The target was a DUF4279 domain-containing protein: MGKISNDVNLRFCIWDYEDITHEDITNLLGIKPYKIYVKGEKMNPKFNRVSKSNAWILGTPYENKDDFNNQMDKILDVLEPKIFVLKELSERYYCEFSCAIFLNNREESTPWIHLSKRYNDFIRKVNVEFDIDIYYPSLD

The starting binder was a nanobody (VHH): QLQLVESGGGLVQAGGSLRLSCTASGSAFFMGWFRQGPGKEREFVAVIGYYAAYTYYVDSVKGRFTISRDNAKNTLYLQMNSLKSEDTAVYYCAARGFKGAELDYWGKGTRVTVSS

Modelled complex:
Amino acid sequence: MGKISNDVNLRFCIWDYEDITHEDITNLLGIKPYKIYVKGEKMNPKFNRVSKSNAWILGTPYENKDDFNNQMDKILDVLEPKIFVLKELSERYYCEFSCAIFLNNREESTPWIHLSKRYNDFIRKVNVEFDIDIYYPSLD
Amino acid sequence: QLQLVESGGGLVQAGGSLRLSCTASGSAFFMGWFRQGPGKEREFVAVIGYYAAYTYYVDSVKGRFTISRDNAKNTLYLQMNSLKSEDTAVYYCAARGFKGAELDYWGKGTRVTVSS
């Protein structure tokens, strides 16, 4: 019986806006977010944890099994035409790529993460940090 | 509804300077200047973002014109130096609000005449 595979999820996030709305960001970018968090509201209805900040999140559900490079390419395809808006937003608000790595199978290589020239060119124009979280599901 | 009112146009000799202003009735995410010369189509001059992180100028005015804004006053400026006869035009203020996808708001314009 095989274990489930190692996996990676990539998101682009805008955090900490209070003087504009989620709808303002959506309209300014012309991009529908995958998810938003509202300051002071539950992040997940099953838990009591509330978000400390507003968030606008572009990405895919965790069940998407795309590799890192394909996820980055899809995100950049959407963001690159909007660089002049993103440059303004990133000067004021915290922006990050959020990379979640799931180490579900110790017998597999870890996911391959490559930050390309395309990525490097993007972050020269937009003030964006890169965050990595590594998860170990329960051990067998 | 965003209202835009330009001022500061006038007659100036070539090589001279003028400063245009545009007062908005509210906040705009992008503000810019366009101009229309006699018998010509309206053309882009300059644009500035709300946080002044993005500015862009048409090549013909680079180094001579400076766009700036004062968000506390909802006012856009265009400092025009080293004016040339081809800068003669009606100058229009334009703005993009936080909810619009394009430059949806326009002023009525202010006339600039550069004499030789």

The site was mostly helical, spanning target residues Asp24 to Leu28 and Phe84 to Arg92, with loop residues such as Ile20 and Tyr93 alongside. The nanobody met it with all three binding loops: CDR1 (around positions 29 and 30), CDR2 (around 50 to 54) and CDR3 (around 96 to 100). Numbering is sequential along each chain and follows no antibody scheme.

All structures and outcomes here were model predictions, untested by experiment. Each step was compared with the parent, meaning the best design up to that point.

## Step 1: positions 30 and 51

With histidine in place of Phe30 and tryptophan in place of Tyr51, predicted affinity fell. Phe30 had rested against target Phe84, Val85 and Glu88, while Tyr51 had lain against target Glu88 and Arg92 and hydrogen-bonded to Tyr93. The variant could not be placed reliably. A more polar ring at 30 or a bulkier one at 51 may have been responsible, and neither was kept.

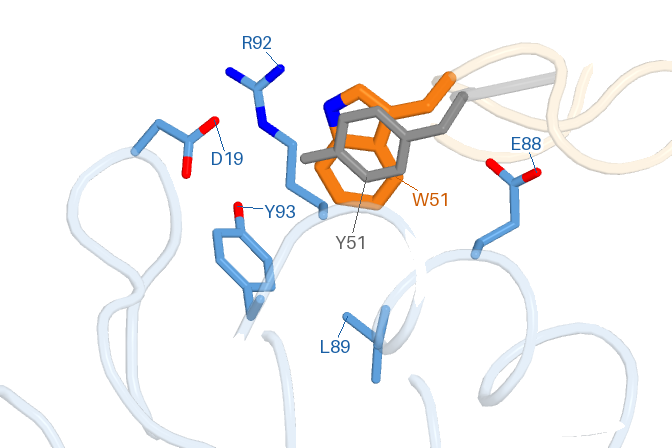
Tryptophan (orange) in place of Tyr51 (gray), with target residues in blue, including Glu88, Arg92 and Tyr93. In every panel, a dashed line is a polar contact in that particular model; a bond that most other predictions lack is treated as absent in the text.

## Step 2: positions 29 and 100

Leucine in place of Phe29 and glutamine in place of Gly100 gave a predicted loss. Phe29 had sat among target Leu28, Val85, Glu88 and Leu89, whereas Gly100 only grazed target Asn27. Leucine may have filled that largely hydrophobic patch less well, but the pose was uncertain and the mutations were not separated. The parent stayed.

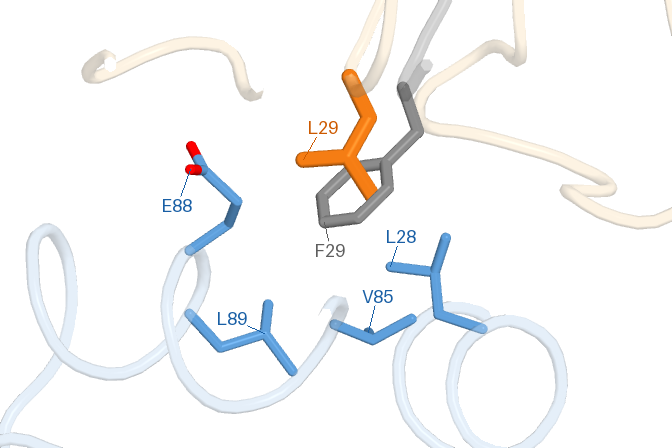
Leucine in place of Phe29, with target Leu28, Val85, Glu88 and Leu89.

## Step 3: position 54

Phenylalanine in place of Tyr54 weakened the modelled interaction and was dropped. The tyrosine had leaned on target Phe84 and Glu88, with its backbone hydrogen-bonded to Glu88. Only a hydroxyl was removed, yet no dependable pose emerged. The contacts did not explain why.

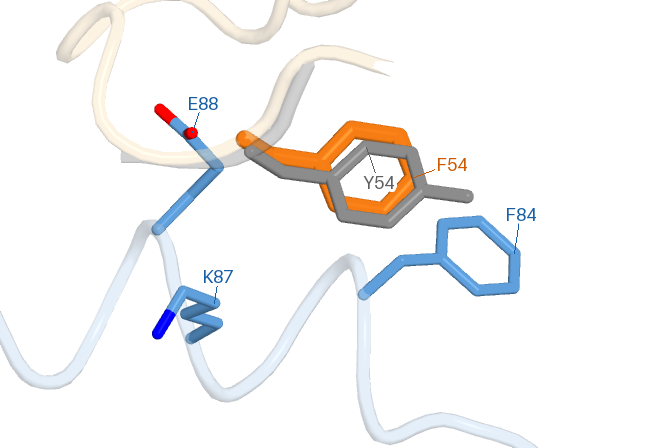
Phenylalanine in place of Tyr54, overlaid on the parent's pose, with target Phe84, Lys87 and Glu88.

## Step 4: position 52

Arginine in place of Ala52 brought a predicted gain. Position 52 kept its backbone hydrogen bond to target Glu88, and the binder's Tyr51 gained contact with target Glu91. A positive charge may have suited these nearby glutamates, although no salt bridge appeared. Arg52 was carried forward.

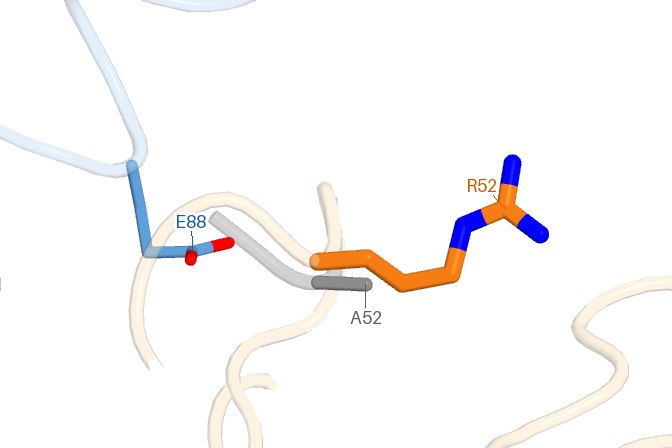
Arginine in place of Ala52, with target Glu88.

## Step 5: position 54

With serine in place of Tyr54, the design was predicted to bind much more weakly. The ring had covered target Phe84, Lys87 and Glu88, and the variant had no trustworthy pose. In this parent, a small polar side chain apparently could not make up for that packing. Tyr54 stayed.

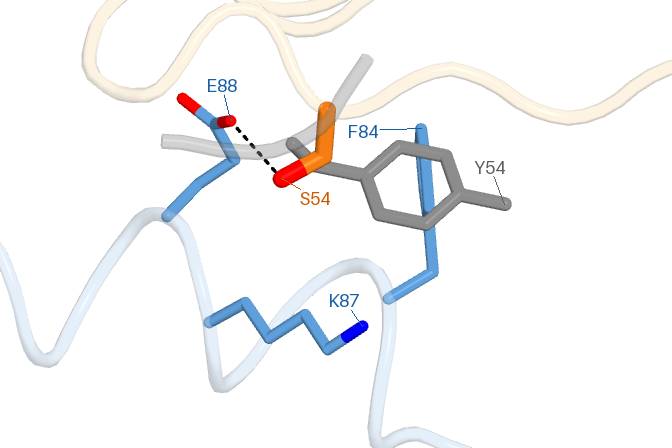
Serine in place of Tyr54, with target Phe84, Lys87 and Glu88.

## Step 6: position 53

Glycine in place of Ala53 caused a large predicted loss and was set aside. Alanine had nestled against target Lys87, Glu88 and Glu91, its backbone bonded to Glu88. The variant's placement was uncertain. Glycine removes a methyl group and loosens the backbone, and this version of the loop may have had no way to compensate.

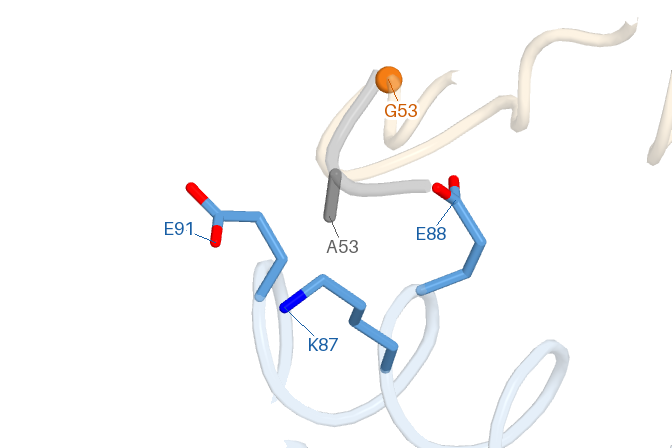
Glycine in place of Ala53, overlaid on the parent's pose, with target Lys87, Glu88 and Glu91.

## Step 7: positions 50 and 97

Lysine in place of Tyr50, together with leucine in place of Gly97, made the modelled interaction far weaker. Tyr50 had bonded to target Glu88 through its backbone, and Gly97 had just brushed target Leu28. Leucine might have crowded the interface or distorted CDR3, but without a reliable pose neither mutation could be singled out. Both were discarded.

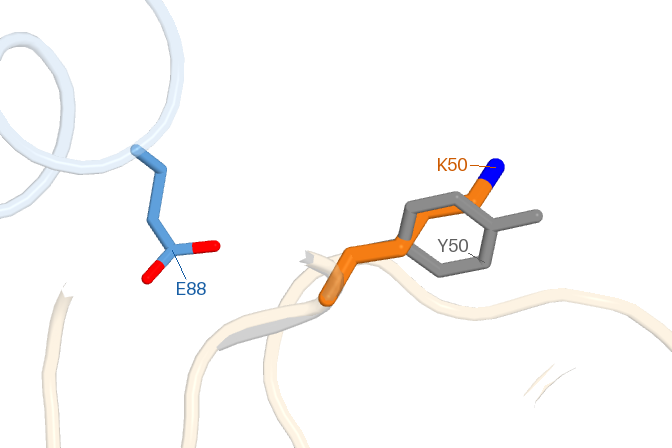
Lysine in place of Tyr50, overlaid on the parent's pose, with target Glu88.

## Step 8: positions 50 and 54

With arginine in place of Tyr50 and serine in place of Tyr54, predicted affinity rose. Both positions kept their backbone bonds to target Glu88. Ser54 no longer reached target Lys87 but hydrogen-bonded to the backbone of target Phe84, against which the binder's Val47 and Tyr56 now settled.

This variant differed from that of step 5 only by Arg50, so arginine made the difference when serine was present. Its charge may have helped hold the loop near the glutamates while other residues covered Phe84. Both mutations entered the parent.

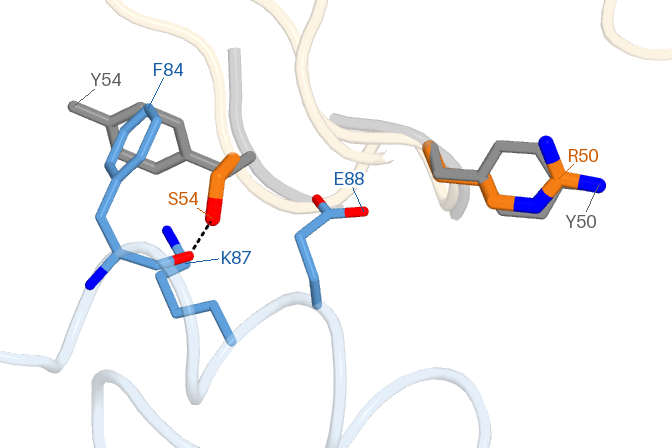
Serine in place of Tyr54 and arginine in place of Tyr50, with target Phe84, Lys87 and Glu88.

## Step 9: positions 51 and 53

Leucine in place of Tyr51 and glycine in place of Ala53 produced a large predicted loss. Tyr51 had spanned target Glu88, Glu91 and Arg92 and bonded to Tyr93, while Ala53 had touched target Lys87, Glu88 and Glu91. Trimming both may have removed too much packing along this helix, though no convincing pose was available to check. The parent was unchanged.

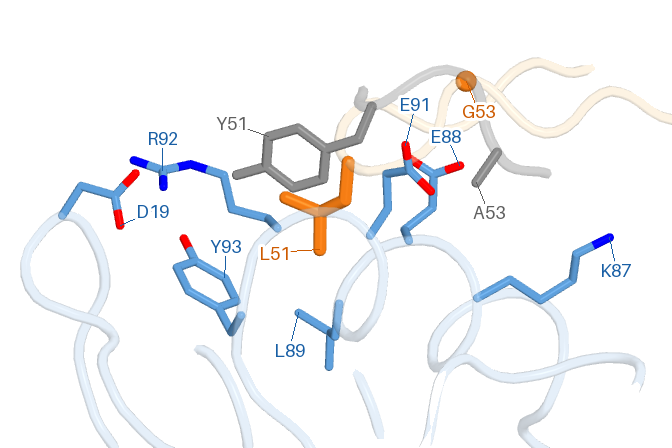
Leucine in place of Tyr51 and glycine in place of Ala53, overlaid on the parent's pose, with target residues including Glu88, Glu91, Arg92 and Tyr93.

## Step 10: positions 96 and 99

With glutamine in place of Arg96 and serine in place of Lys99, the design was predicted to bind more tightly. Arg96 had hydrogen-bonded to the backbone of target Asn27 and Leu28, and Lys99 had formed a salt bridge with target Asp24. Their replacements only skimmed Leu28 and Asn27, respectively, and the binder's Val47 and Ser54 lost their packing against target Phe84. These lost contacts left the gain unexplained. Both mutations were kept.

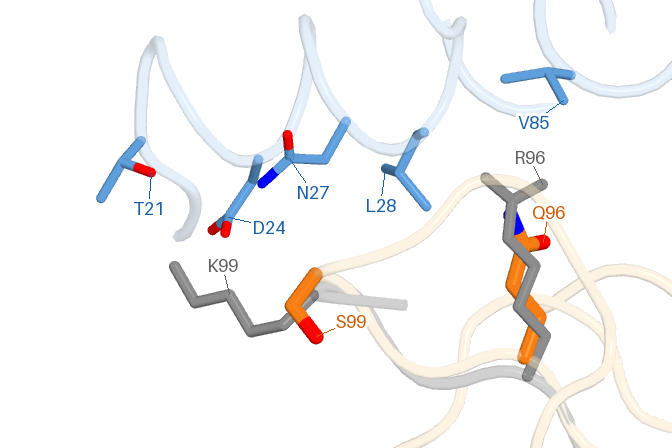
Glutamine in place of Arg96 and serine in place of Lys99, with target residues including Asp24, Asn27 and Leu28.

## Step 11: position 99

Arginine in place of Ser99 lowered predicted affinity. It made only glancing contact with target Asp24 and Asn27, restoring no salt bridge. In CDR2, Arg52 gained packing against target Lys87, Glu88 and Glu91, but Ala53 lost its packing against those glutamates and Ser54 its bond to target Phe84. That rearrangement may have cost more than it returned. Ser99 stayed.

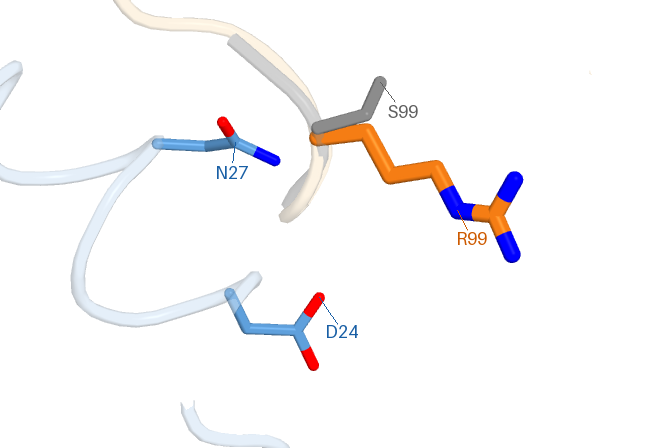
Arginine in place of Ser99, with target Asp24 and Asn27.

## Step 12: position 53

With glycine in place of Ala53, the modelled interaction got stronger. Glycine gave up alanine's packing but kept the backbone bond to target Glu88. The binder's Arg52 now lay against target Lys87 and Glu91, and Val47 returned to target Phe84. Tyr51 lost its bond to target Tyr93, and Ser54 lost its bond to Phe84 and its packing against Glu88.

The same mutation had been costly in step 6, before positions 50, 54, 96 and 99 changed. In the new setting, Arg52 may have been able to take over alanine's role. Gly53 was carried forward.

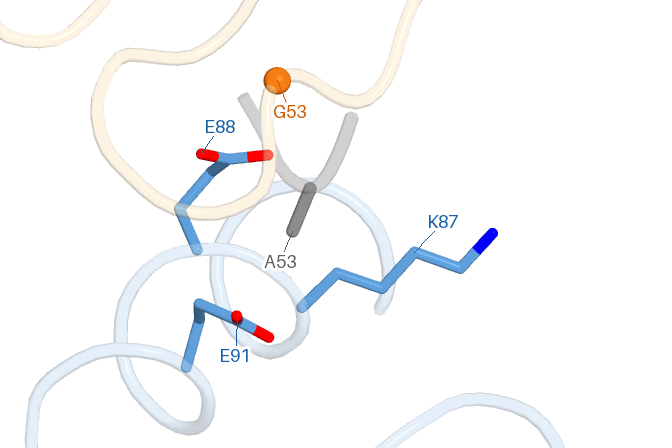
Glycine in place of Ala53, with target Lys87, Glu88 and Glu91.

## Step 13: positions 49 and 99

Tyrosine in place of Gly49 and threonine in place of Ser99 sent predicted affinity sharply down. Gly49 had scarcely touched target Glu88, and the backbone of Ser99 had by now bonded to target Asn27. The variant found no reliable pose. A large ring at 49 may have disturbed the loop around Glu88, though threonine could also have contributed. Neither was retained.

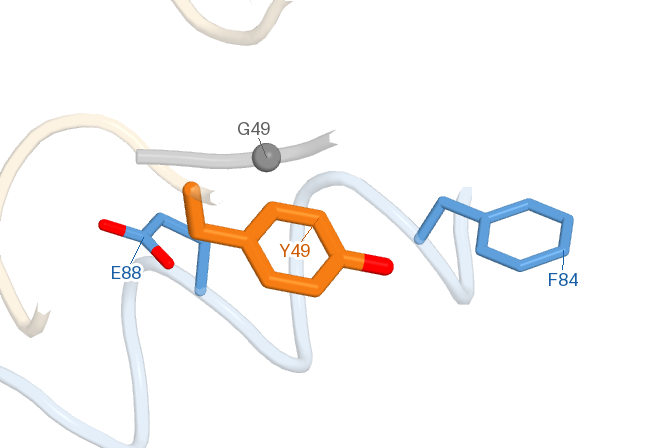
Tyrosine in place of Gly49, with target Phe84 and Glu88.

## Step 14: positions 50 and 99

With asparagine in place of Arg50 and methionine in place of Ser99, the modelled interaction became much weaker. The original residues had made backbone bonds to target Glu88 and Asn27, respectively, and the new contacts could not be established. A need for Arg50 alongside Ser54 would fit steps 5 and 8, but methionine's share was unknown. The parent stood.

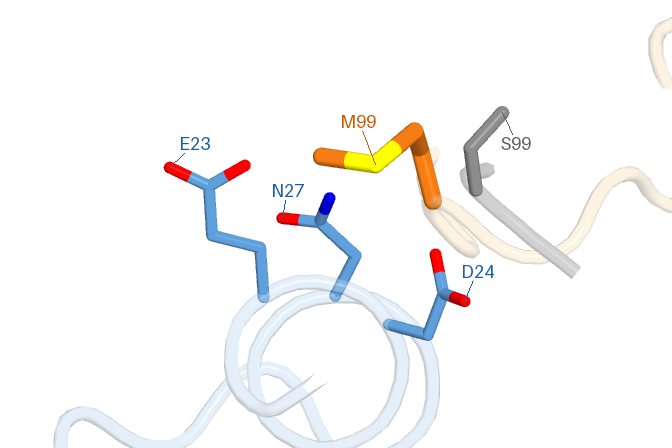
Methionine in place of Ser99, overlaid on the parent's pose, with target Glu23, Asp24 and Asn27.

## Step 15: positions 30 and 50

Lysine in place of Phe30 and histidine in place of Arg50 led to a large predicted loss, with no credible pose. Lysine put a charge where a ring had met target Phe84 and Val85, and histidine, usually neutral, probably removed one near target Glu88. Either could have hurt, and both were dropped.

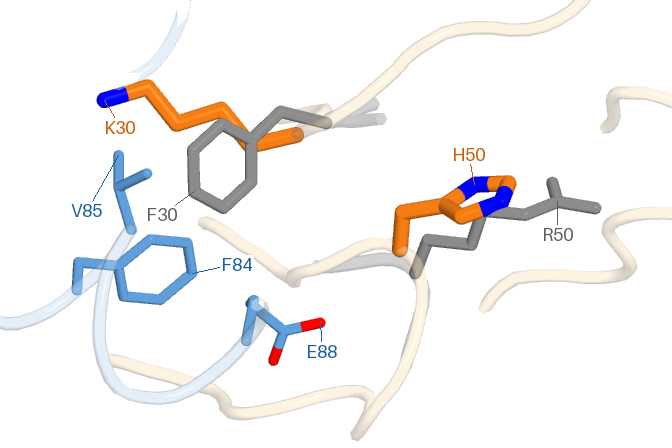
Lysine in place of Phe30 and histidine in place of Arg50, with target Phe84, Val85 and Glu88.

## Step 16: positions 30 and 52

With tryptophan in place of Phe30 and aspartate in place of Arg52, the design was predicted to bind far more weakly. Arg52 had stretched along target Lys87, Glu88 and Glu91 and bonded to the backbone of target Lys125. Aspartate may have been repelled by the glutamates, or tryptophan may have been too large beside target Phe84 and Val85. The uncertain pose left this open, and the parent stayed.

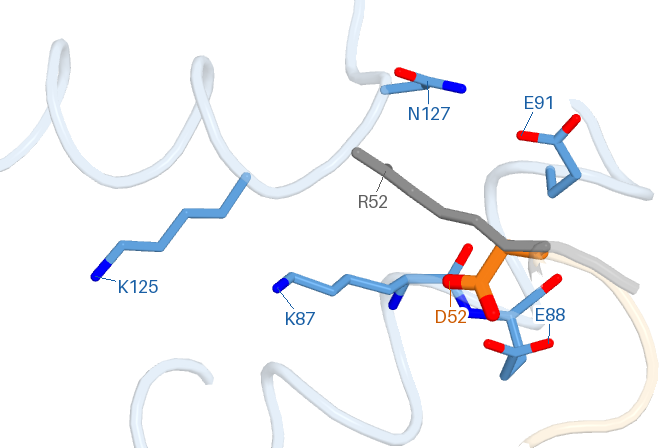
Aspartate in place of Arg52, overlaid on the parent's pose, with target residues including Lys87, Glu88, Glu91 and Lys125.

## Step 17: positions 29 and 55

With leucine in place of both Phe29 and Thr55, predicted affinity fell steeply. Phe29 had bridged the target's helices at Leu28, Val85 and Leu89, while Thr55 had hardly reached target Phe84. As in step 2, a variant with Leu29 could not be placed with confidence, suggesting that the ring mattered, although that mutation was never tried alone. Neither leucine was kept.

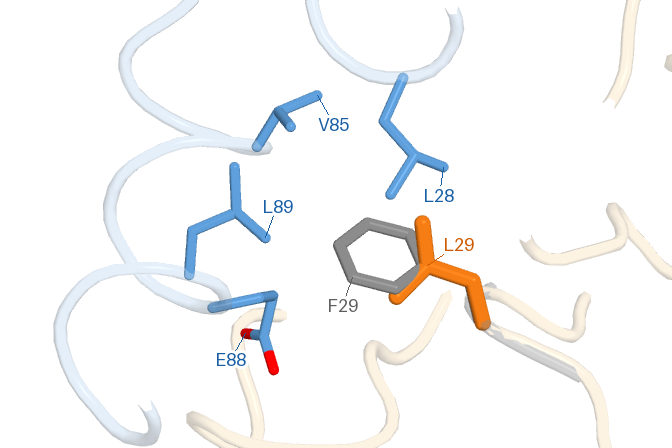
Leucine in place of Phe29, overlaid on the parent's pose, with target Leu28, Val85, Glu88 and Leu89.

## The final design

The best design came from step 12: QLQLVESGGGLVQAGGSLRLSCTASGSAFFMGWFRQGPGKEREFVAVIGRYRGSTYYVDSVKGRFTISRDNAKNTLYLQMNSLKSEDTAVYYCAAQGFSGAELDYWGKGTRVTVSS

It carried Arg50, Arg52, Gly53, Ser54, Gln96 and Ser99. Its interface was modelled with confidence, and it was predicted to bind far more tightly than the starting nanobody.

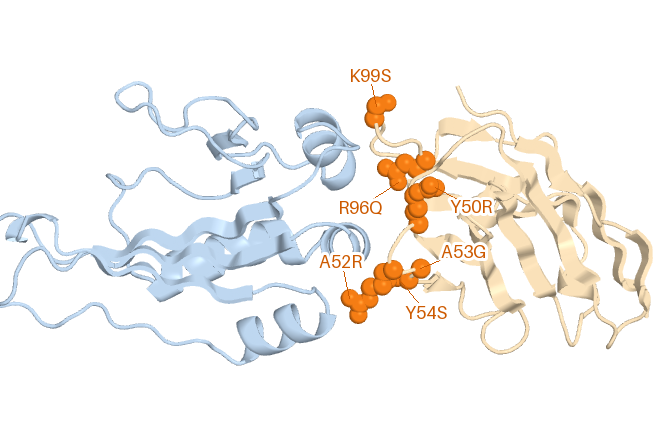
The whole final complex, with the target in pale blue, the binder in pale orange and side chains that differ from the start as orange spheres.

## What the predictions favored

The modelled interface centered on target Glu88, held by backbone hydrogen bonds from binder positions 50 to 54. Beside it, the binder's Phe29 and Phe30 covered the hydrophobic patch of target Leu28, Phe84, Val85 and Leu89, with Val47 and Tyr56 adding cover at Phe84. The binder's Tyr51 lay along target Glu91 and Arg92, and its Phe98 met target Ile20.

The predictions favored keeping phenylalanine at 29 and 30 and tyrosine at 51, although their replacements were only tried in paired mutations. They favored arginine at 52, and at 50 when serine occupied 54, consistent with the acidic surface nearby. Gly53 and Ser54 depended on context, as each was a large predicted loss alone in an earlier parent. In CDR3, the neutral polar pair Gln96 and Ser99 was preferred, and a salt bridge to target Asp24 was dispensable.

The predictions argued against arginine at 99 and, less certainly, against bulky residues at Gly49 or Gly97, polar or charged residues at 30, and a negative charge at 52. They also argued against shrinking 53 or 54 unless neighboring side chains could take over the packing around target Glu88.